# Side-chain preferences of a minibinder against the penicillinase repressor

The target was the penicillinase repressor of Bacillus licheniformis: MKKIPQISDAELEVMKVIWKHSSINTNEVIKELSKTSTWSPKTIQTMLLRLIKKGALNHHKEGRVFVYTPNIDESDYIEVKSHSFLNRFYNGTLNSMVLNFLENDQLSGEEINELYQILEEHKNRKKE

The starting design was a minibinder of 75 residues: SNFYERAGRAIRRILEKSKNPILREVLKFLLWFLANIEKLEKEGKDEKKDRLFDLMAELVPLIRAASEIGEAAAQ

The predicted pose of the binder on its target:
């Protein structure tokens, strides 16, 4: 099973831009991230370099500019993170949740059923 | 489609009401999950999408059980 490198929340925002475009140069990454963040171009460039060092991102030159491509598949990242979350939940988070329900206002059974129906509805849906 | 919009709205509504920090983390994860699953659907990766949905559907019965235990114990 291929290992997915640990990616910070900030670095993940950079990867989302890369995954969306499949191939994108430095200035375009900066432009896209300026729509949702206040990070400086220098900070963004540092994050790009860290992602390359971690093996999450590749780069090559096209003319005089660097172009970035993802080295990890977004779908594999989603799958690994989902499994990691579920494993953590079973290994202790559930007990903590019970304790917090004893101490705090609780979610209604109807709200929980709504979550359940959303997930079950998906099992019965066909792509539209 | 409207499914992901409805699901996201429902989860955000619940998240805004909850004071349970663990439940809040789970709901935030589900929002992240749904957004990414919608993306997989658009890319035609239906097998992975369906497998991941089945995996996440395991959380809801556990959340229900935790809520019921907490409610009963508070009585």

All structures and effects on binding described here were predicted by computation, and none was measured.

The binder's three helices met a largely helical site. Target F85, L86, F89, M97 and F101 formed a hydrophobic centre, which continued through I112, L115, Y116 and L119 on the target's C-terminal helix. An acidic edge ran from target D73 to E79, around the nonpolar I78. Each round substituted binder residues in the best design so far, initially the starting design.

## The hydrophobic centre and its borders

Round 1 changed S to W at position 1, A to Q at position 57 and L to V at position 59. S1 and A57 had only grazed target R125 and L119, respectively, while L59 lay against F85, L86 and F89. Predicted affinity probably fell, and the starting design was kept. The variant could not be placed reliably; valine may have been too short to reach the central aromatic rings.

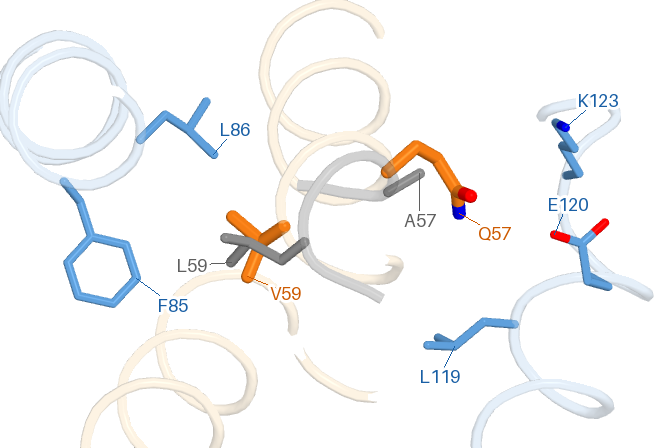
L to V at position 59 and A to Q at position 57, with the old binder overlaid on the new pose, old side chains in gray, new ones in orange and target residues, including F85, L86 and L119, in blue. These views use one predicted model apiece and draw its polar contacts as dashes; a bond that most other predictions lack is treated as absent in the text.

Round 2 combined I to D at position 14, K to H at position 45 and D to K at position 54. I14 had touched target E111 and L115, K45 had paired with target D73, and D54 had brushed target K123. The variant was predicted to bind far more weakly and was discarded. No dependable complex emerged, but a carboxylate between a leucine and a glutamate was a plausible liability.

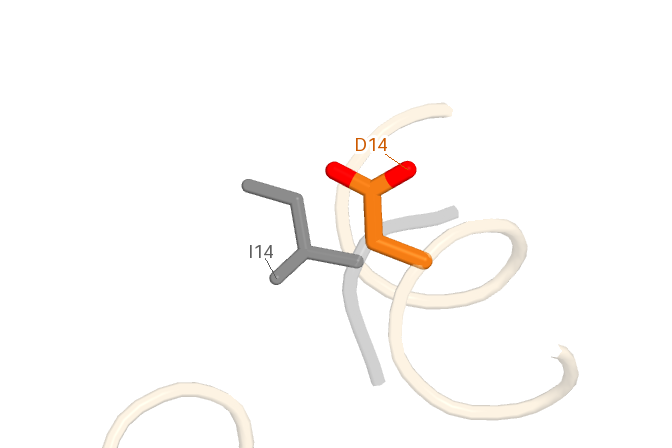
I to D at position 14, with the old binder overlaid on the new pose and no target residue near enough to draw.

Round 3 introduced I to E at position 22, V to L at position 26 and E to S at position 41. I22 had rested on target T93, S96 and M97, and V26 on target F85, F89 and M97; E41 had no steady partner. Predicted affinity decreased, so the starting design stood. The new arrangement was uncertain, although burying a charge beside target M97 may have been costly.

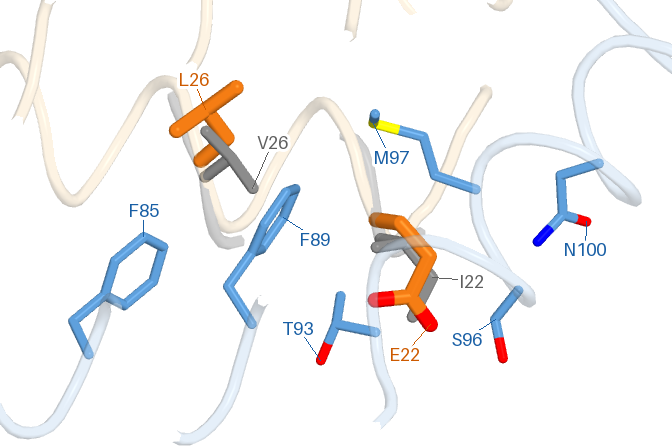
I to E at position 22 and V to L at position 26, with target F85, F89, S96 and M97.

Round 4 changed K to Y at position 48 and M to F at position 56. K48 had hydrogen-bonded to target S75 and formed salt bridges with D76 and E79, while M56 touched target S82. The pair was predicted to weaken binding and was dropped. The new contacts were unresolved, but losing a positive charge at the acidic edge offered one explanation.

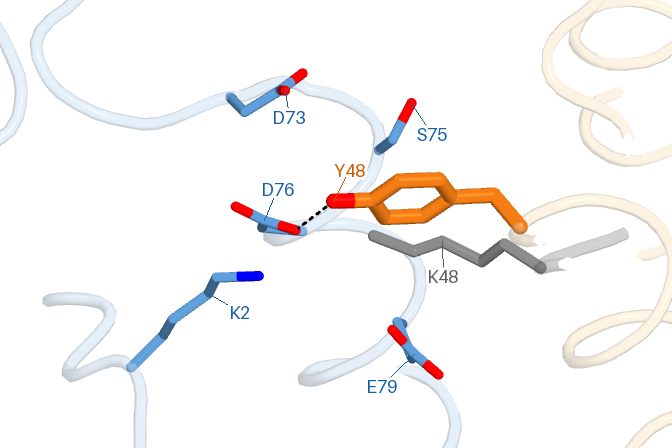
K to Y at position 48, with target D73, S75, D76 and E79.

Round 5 paired V to L at position 26 with F to Y at position 53. V26 had sat on the hydrophobic centre, and F53 on target L119 and H122. Predicted affinity was about the same, and the starting design was retained. In a shifted pose, L26 still met target F85 and F89, while Y53 met target K126. This tolerance suggested that leucine at position 26 was not the main problem in round 3.

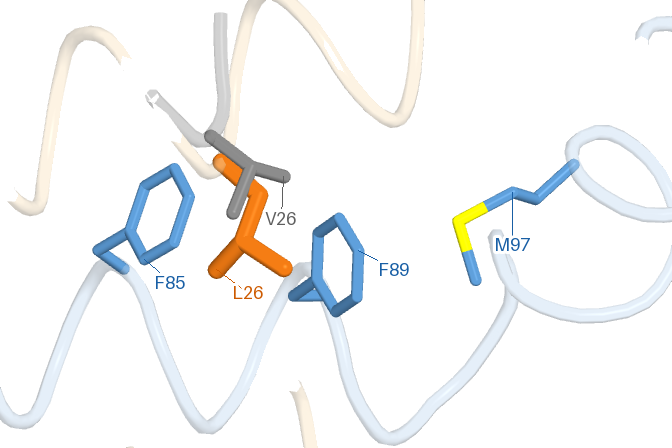
V to L at position 26, with target F85, F89 and M97.

Round 6 brought F to V at position 29, K to S at position 45 and E to Y at position 58. F29 had covered target K81, S82 and F85, K45 had paired with target D73, and E58 had hydrogen-bonded to target Y90. The set was expected to reduce affinity and was rejected. Without a trustworthy structure, lost packing could not be distinguished from lost polar interactions as the cause.

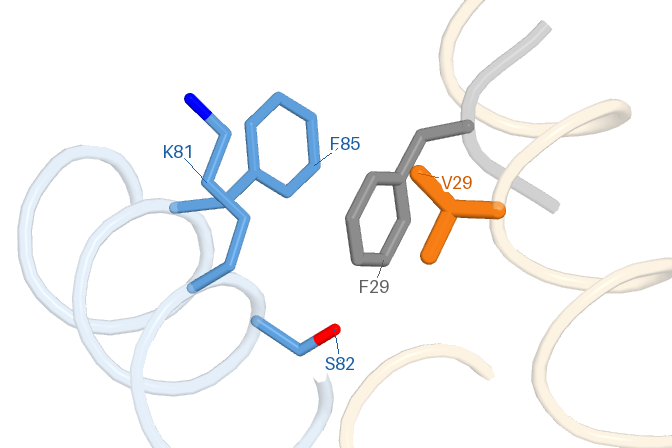
F to V at position 29, with target K81, S82 and F85.

## The surface along the binder's third helix

Round 7 tested K to R at position 17, P to W at position 61 and I to F at position 69. K17 had formed a salt bridge with target E111, while P61 and I69 touched target Y116 and V98, respectively. Predicted affinity fell, leaving the starting design in place. The binding mode was unclear; the larger aromatic side chains may have crowded the target.

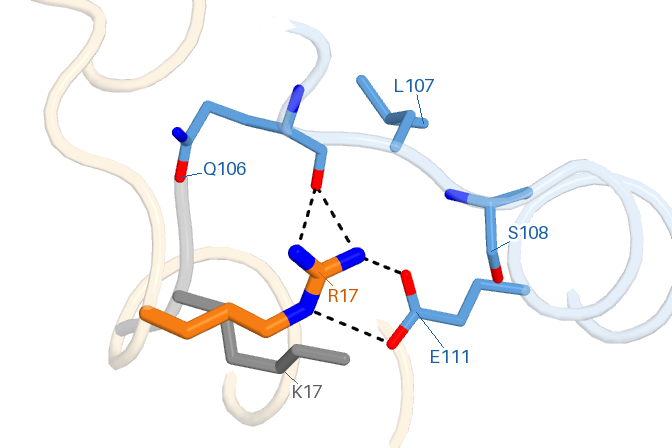
K to R at position 17, with target Q106, L107, S108 and E111.

Round 8 changed L to W at position 40, L to V at position 62 and I to M at position 63. L40 had contacted target S75 and I78, L62 target F89, Y90 and L94, and I63 target M97. The variant was predicted to bind more weakly and was set aside. Its contacts could not be assigned, but since the replacements were all hydrophobic, shape probably mattered.

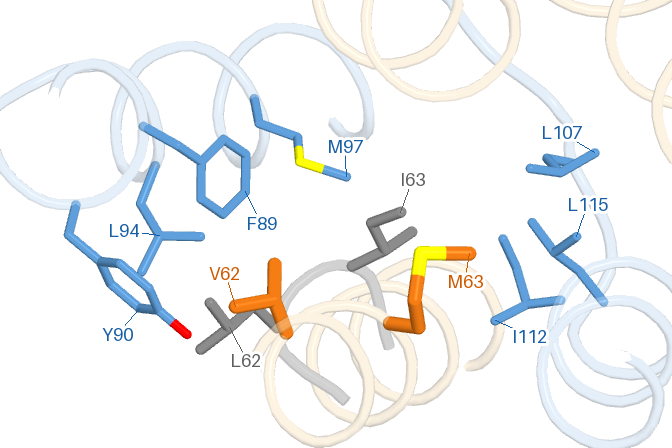
L to V at position 62 and I to M at position 63, with target F89, Y90, L94 and M97.

Round 9 combined R to N at position 51, A to L at position 66 and A to D at position 73. R51 had paired with target E79, A66 had nestled against target M97, V98 and F101, and A73 had touched target L102. Predicted affinity decreased, and the substitutions were not kept. No reliable geometry was obtained; a lost salt bridge, crowding or a charge beside leucine could each have contributed.

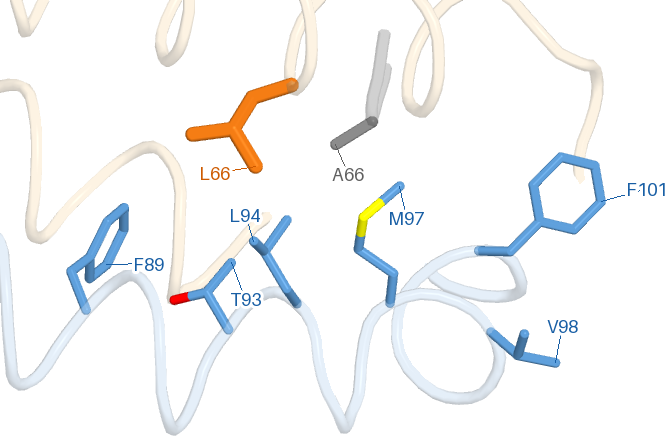
A to L at position 66, with target L94, M97, V98 and F101.

## The target's C-terminal helix

Round 10 introduced I to Y at position 14, I to L at position 22 and P to G at position 61. I14 had met target E111 and L115, I22 target T93, S96 and M97, and P61 target Y116. Predicted affinity rose, and this became the best design so far. Y14 spanned target L107, E111 and I112, L22 met target M97, N100 and F101, and G61 had no lasting contact. The tyrosine's wider nonpolar reach may have helped, though its contribution was not isolated.

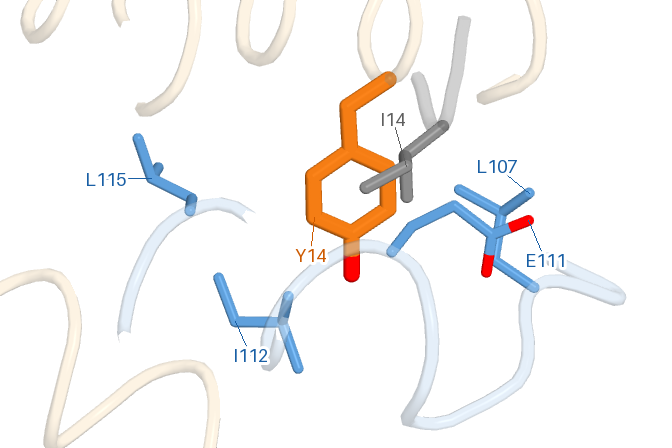
I to Y at position 14, with target L107, E111, I112 and L115.

Round 11 changed F to Y at position 3, L to S at position 52 and V to Q at position 60. F3 had lain against target I118, L119 and H122, L52 against target S75 and E79, and V60 against target L115, Y116 and L119. Predicted affinity fell sharply, so the round 10 design stayed. The complex was poorly defined, but every substitution added polarity at a packed position, which probably disfavoured burial.

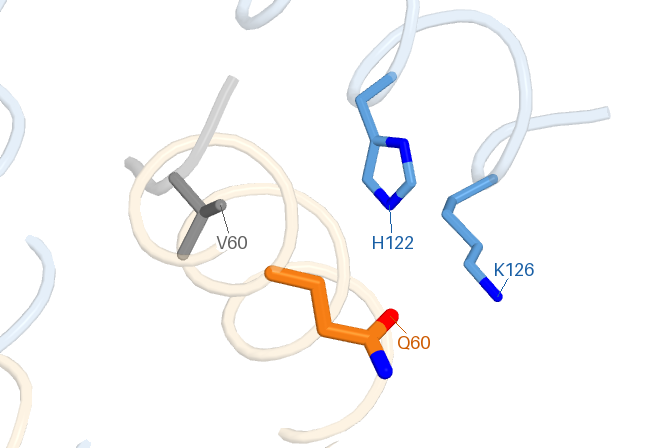
V to Q at position 60, with target H122 and K126 and the old binder overlaid on the new pose.

## The binder's second helix and the flanks of the site

Round 12 paired R to N at position 13 with F to Y at position 33. R13 had formed a salt bridge with target E114, and F33 had touched target I78 and S82. Predicted affinity held roughly steady, and neither substitution was adopted. N13 lacked a stable partner, whereas Y33 hydrogen-bonded to target S82 and binder E25 paired with target R88. Gains and losses may have cancelled.

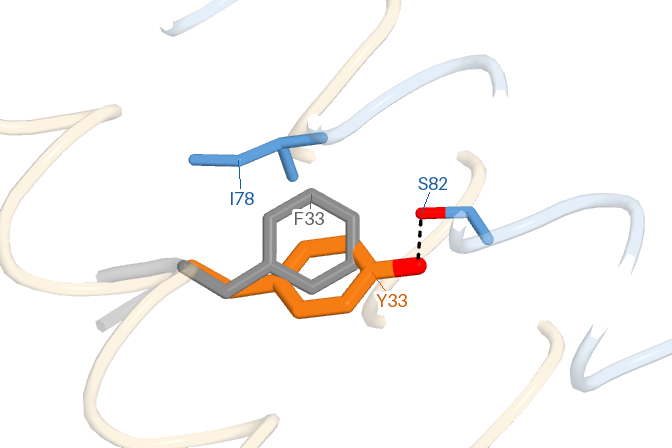
F to Y at position 33, with target I78 and S82.

Round 13 tested L to I at position 22, V to T at position 26 and F to L at position 29. L22 had contacted target M97, N100 and F101, V26 target F85 and F101, and F29 target I78, K81, S82 and F85. Little change in affinity was predicted, and the round 10 design remained. I22, T26 and L29 touched only target S96, M97 and F85, respectively. New hydrogen bonds from binder N20 to target N100 and E103 perhaps offset the thinner packing.

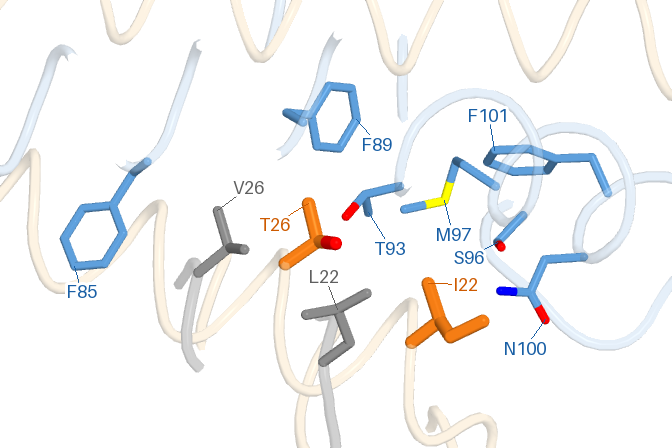
L to I at position 22 and V to T at position 26, with target F85, S96, M97 and F101.

Round 14 changed F to V at position 33 and R to L at position 64. F33 had rested on target I78 and S82, while R64 lay against target I112 and Y116 and hydrogen-bonded to N113. The pair was predicted to strengthen binding and was carried forward. V33 kept target I78, and L64 packed against the arginine's former partners without the hydrogen bond. Leucine may have suited this mostly nonpolar patch by covering it without burying a charge, although either substitution could have been responsible.

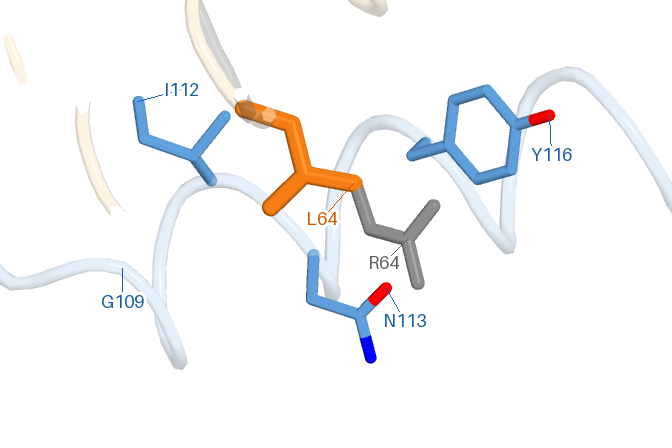
R to L at position 64, with target G109, I112, N113 and Y116.

Round 15 combined N to Q at position 36, A to I at position 57 and I to A at position 69. N36 had hydrogen-bonded to target E74 and touched I78, A57 had scarcely reached target L119, and I69 had rested on target V98. Predicted affinity increased, and all three were kept. Q36 lay along target E74, S75 and I78, while A69 only skimmed target V98. I57 reached target Y116, L119 and K123, and binder D54 gained a salt bridge with that lysine. Filling space beside the target's C-terminal helix plausibly contributed.

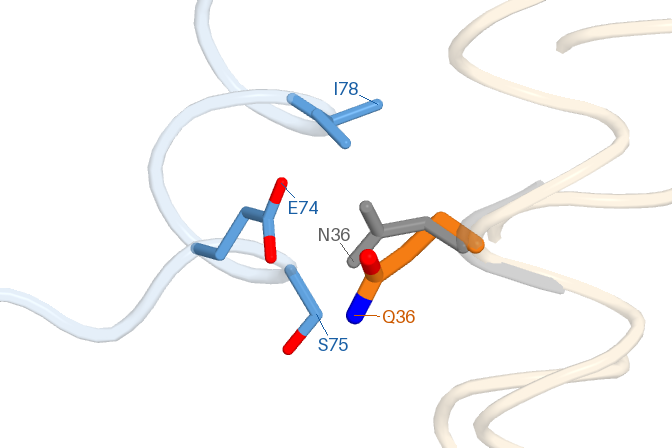
N to Q at position 36, with target E74, S75 and I78.

## The interface as a whole

The round 15 design was the best overall, predicted to bind far more tightly than the start, with a confidently modelled interface: SNFYERAGRAIRRYLEKSKNPLLREVLKFLLWVLAQIEKLEKEGKDEKKDRLFDLMIELVGLILAASEAGEAAAQ

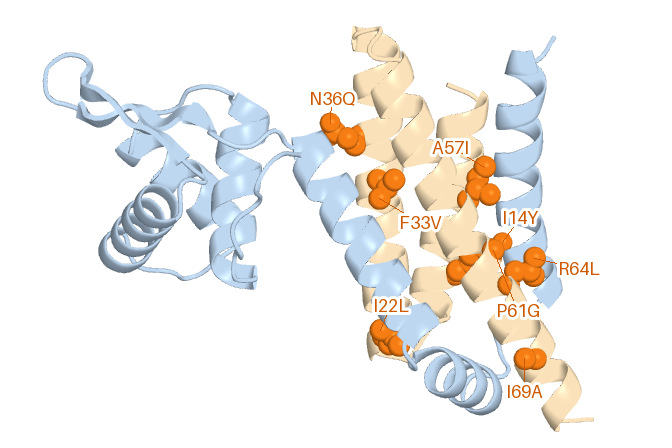
The final complex, with the target in pale blue, the binder in pale orange and side chains that differ from the start as orange spheres.

Because substitutions came in groups, preferences at single positions remained inferences. The predictions favoured keeping binder L59, L62, I63 and the small A66 on the hydrophobic centre, supported by uncharged residues at positions 22 and 26 and phenylalanine or leucine at 29. Against the target's C-terminal helix, they favoured tyrosine at binder position 14 and nonpolar side chains at 3, 57, 60 and 64. Binder K48 and R51 supplied positive charge to the acidic edge, while small residues sufficed at 61 and 69.

The predictions argued against acidic residues at binder positions 14 and 22, added polarity across 3, 52 and 60, shortening the leucines at 59 and 62, and extra bulk at 61, 66 and 69.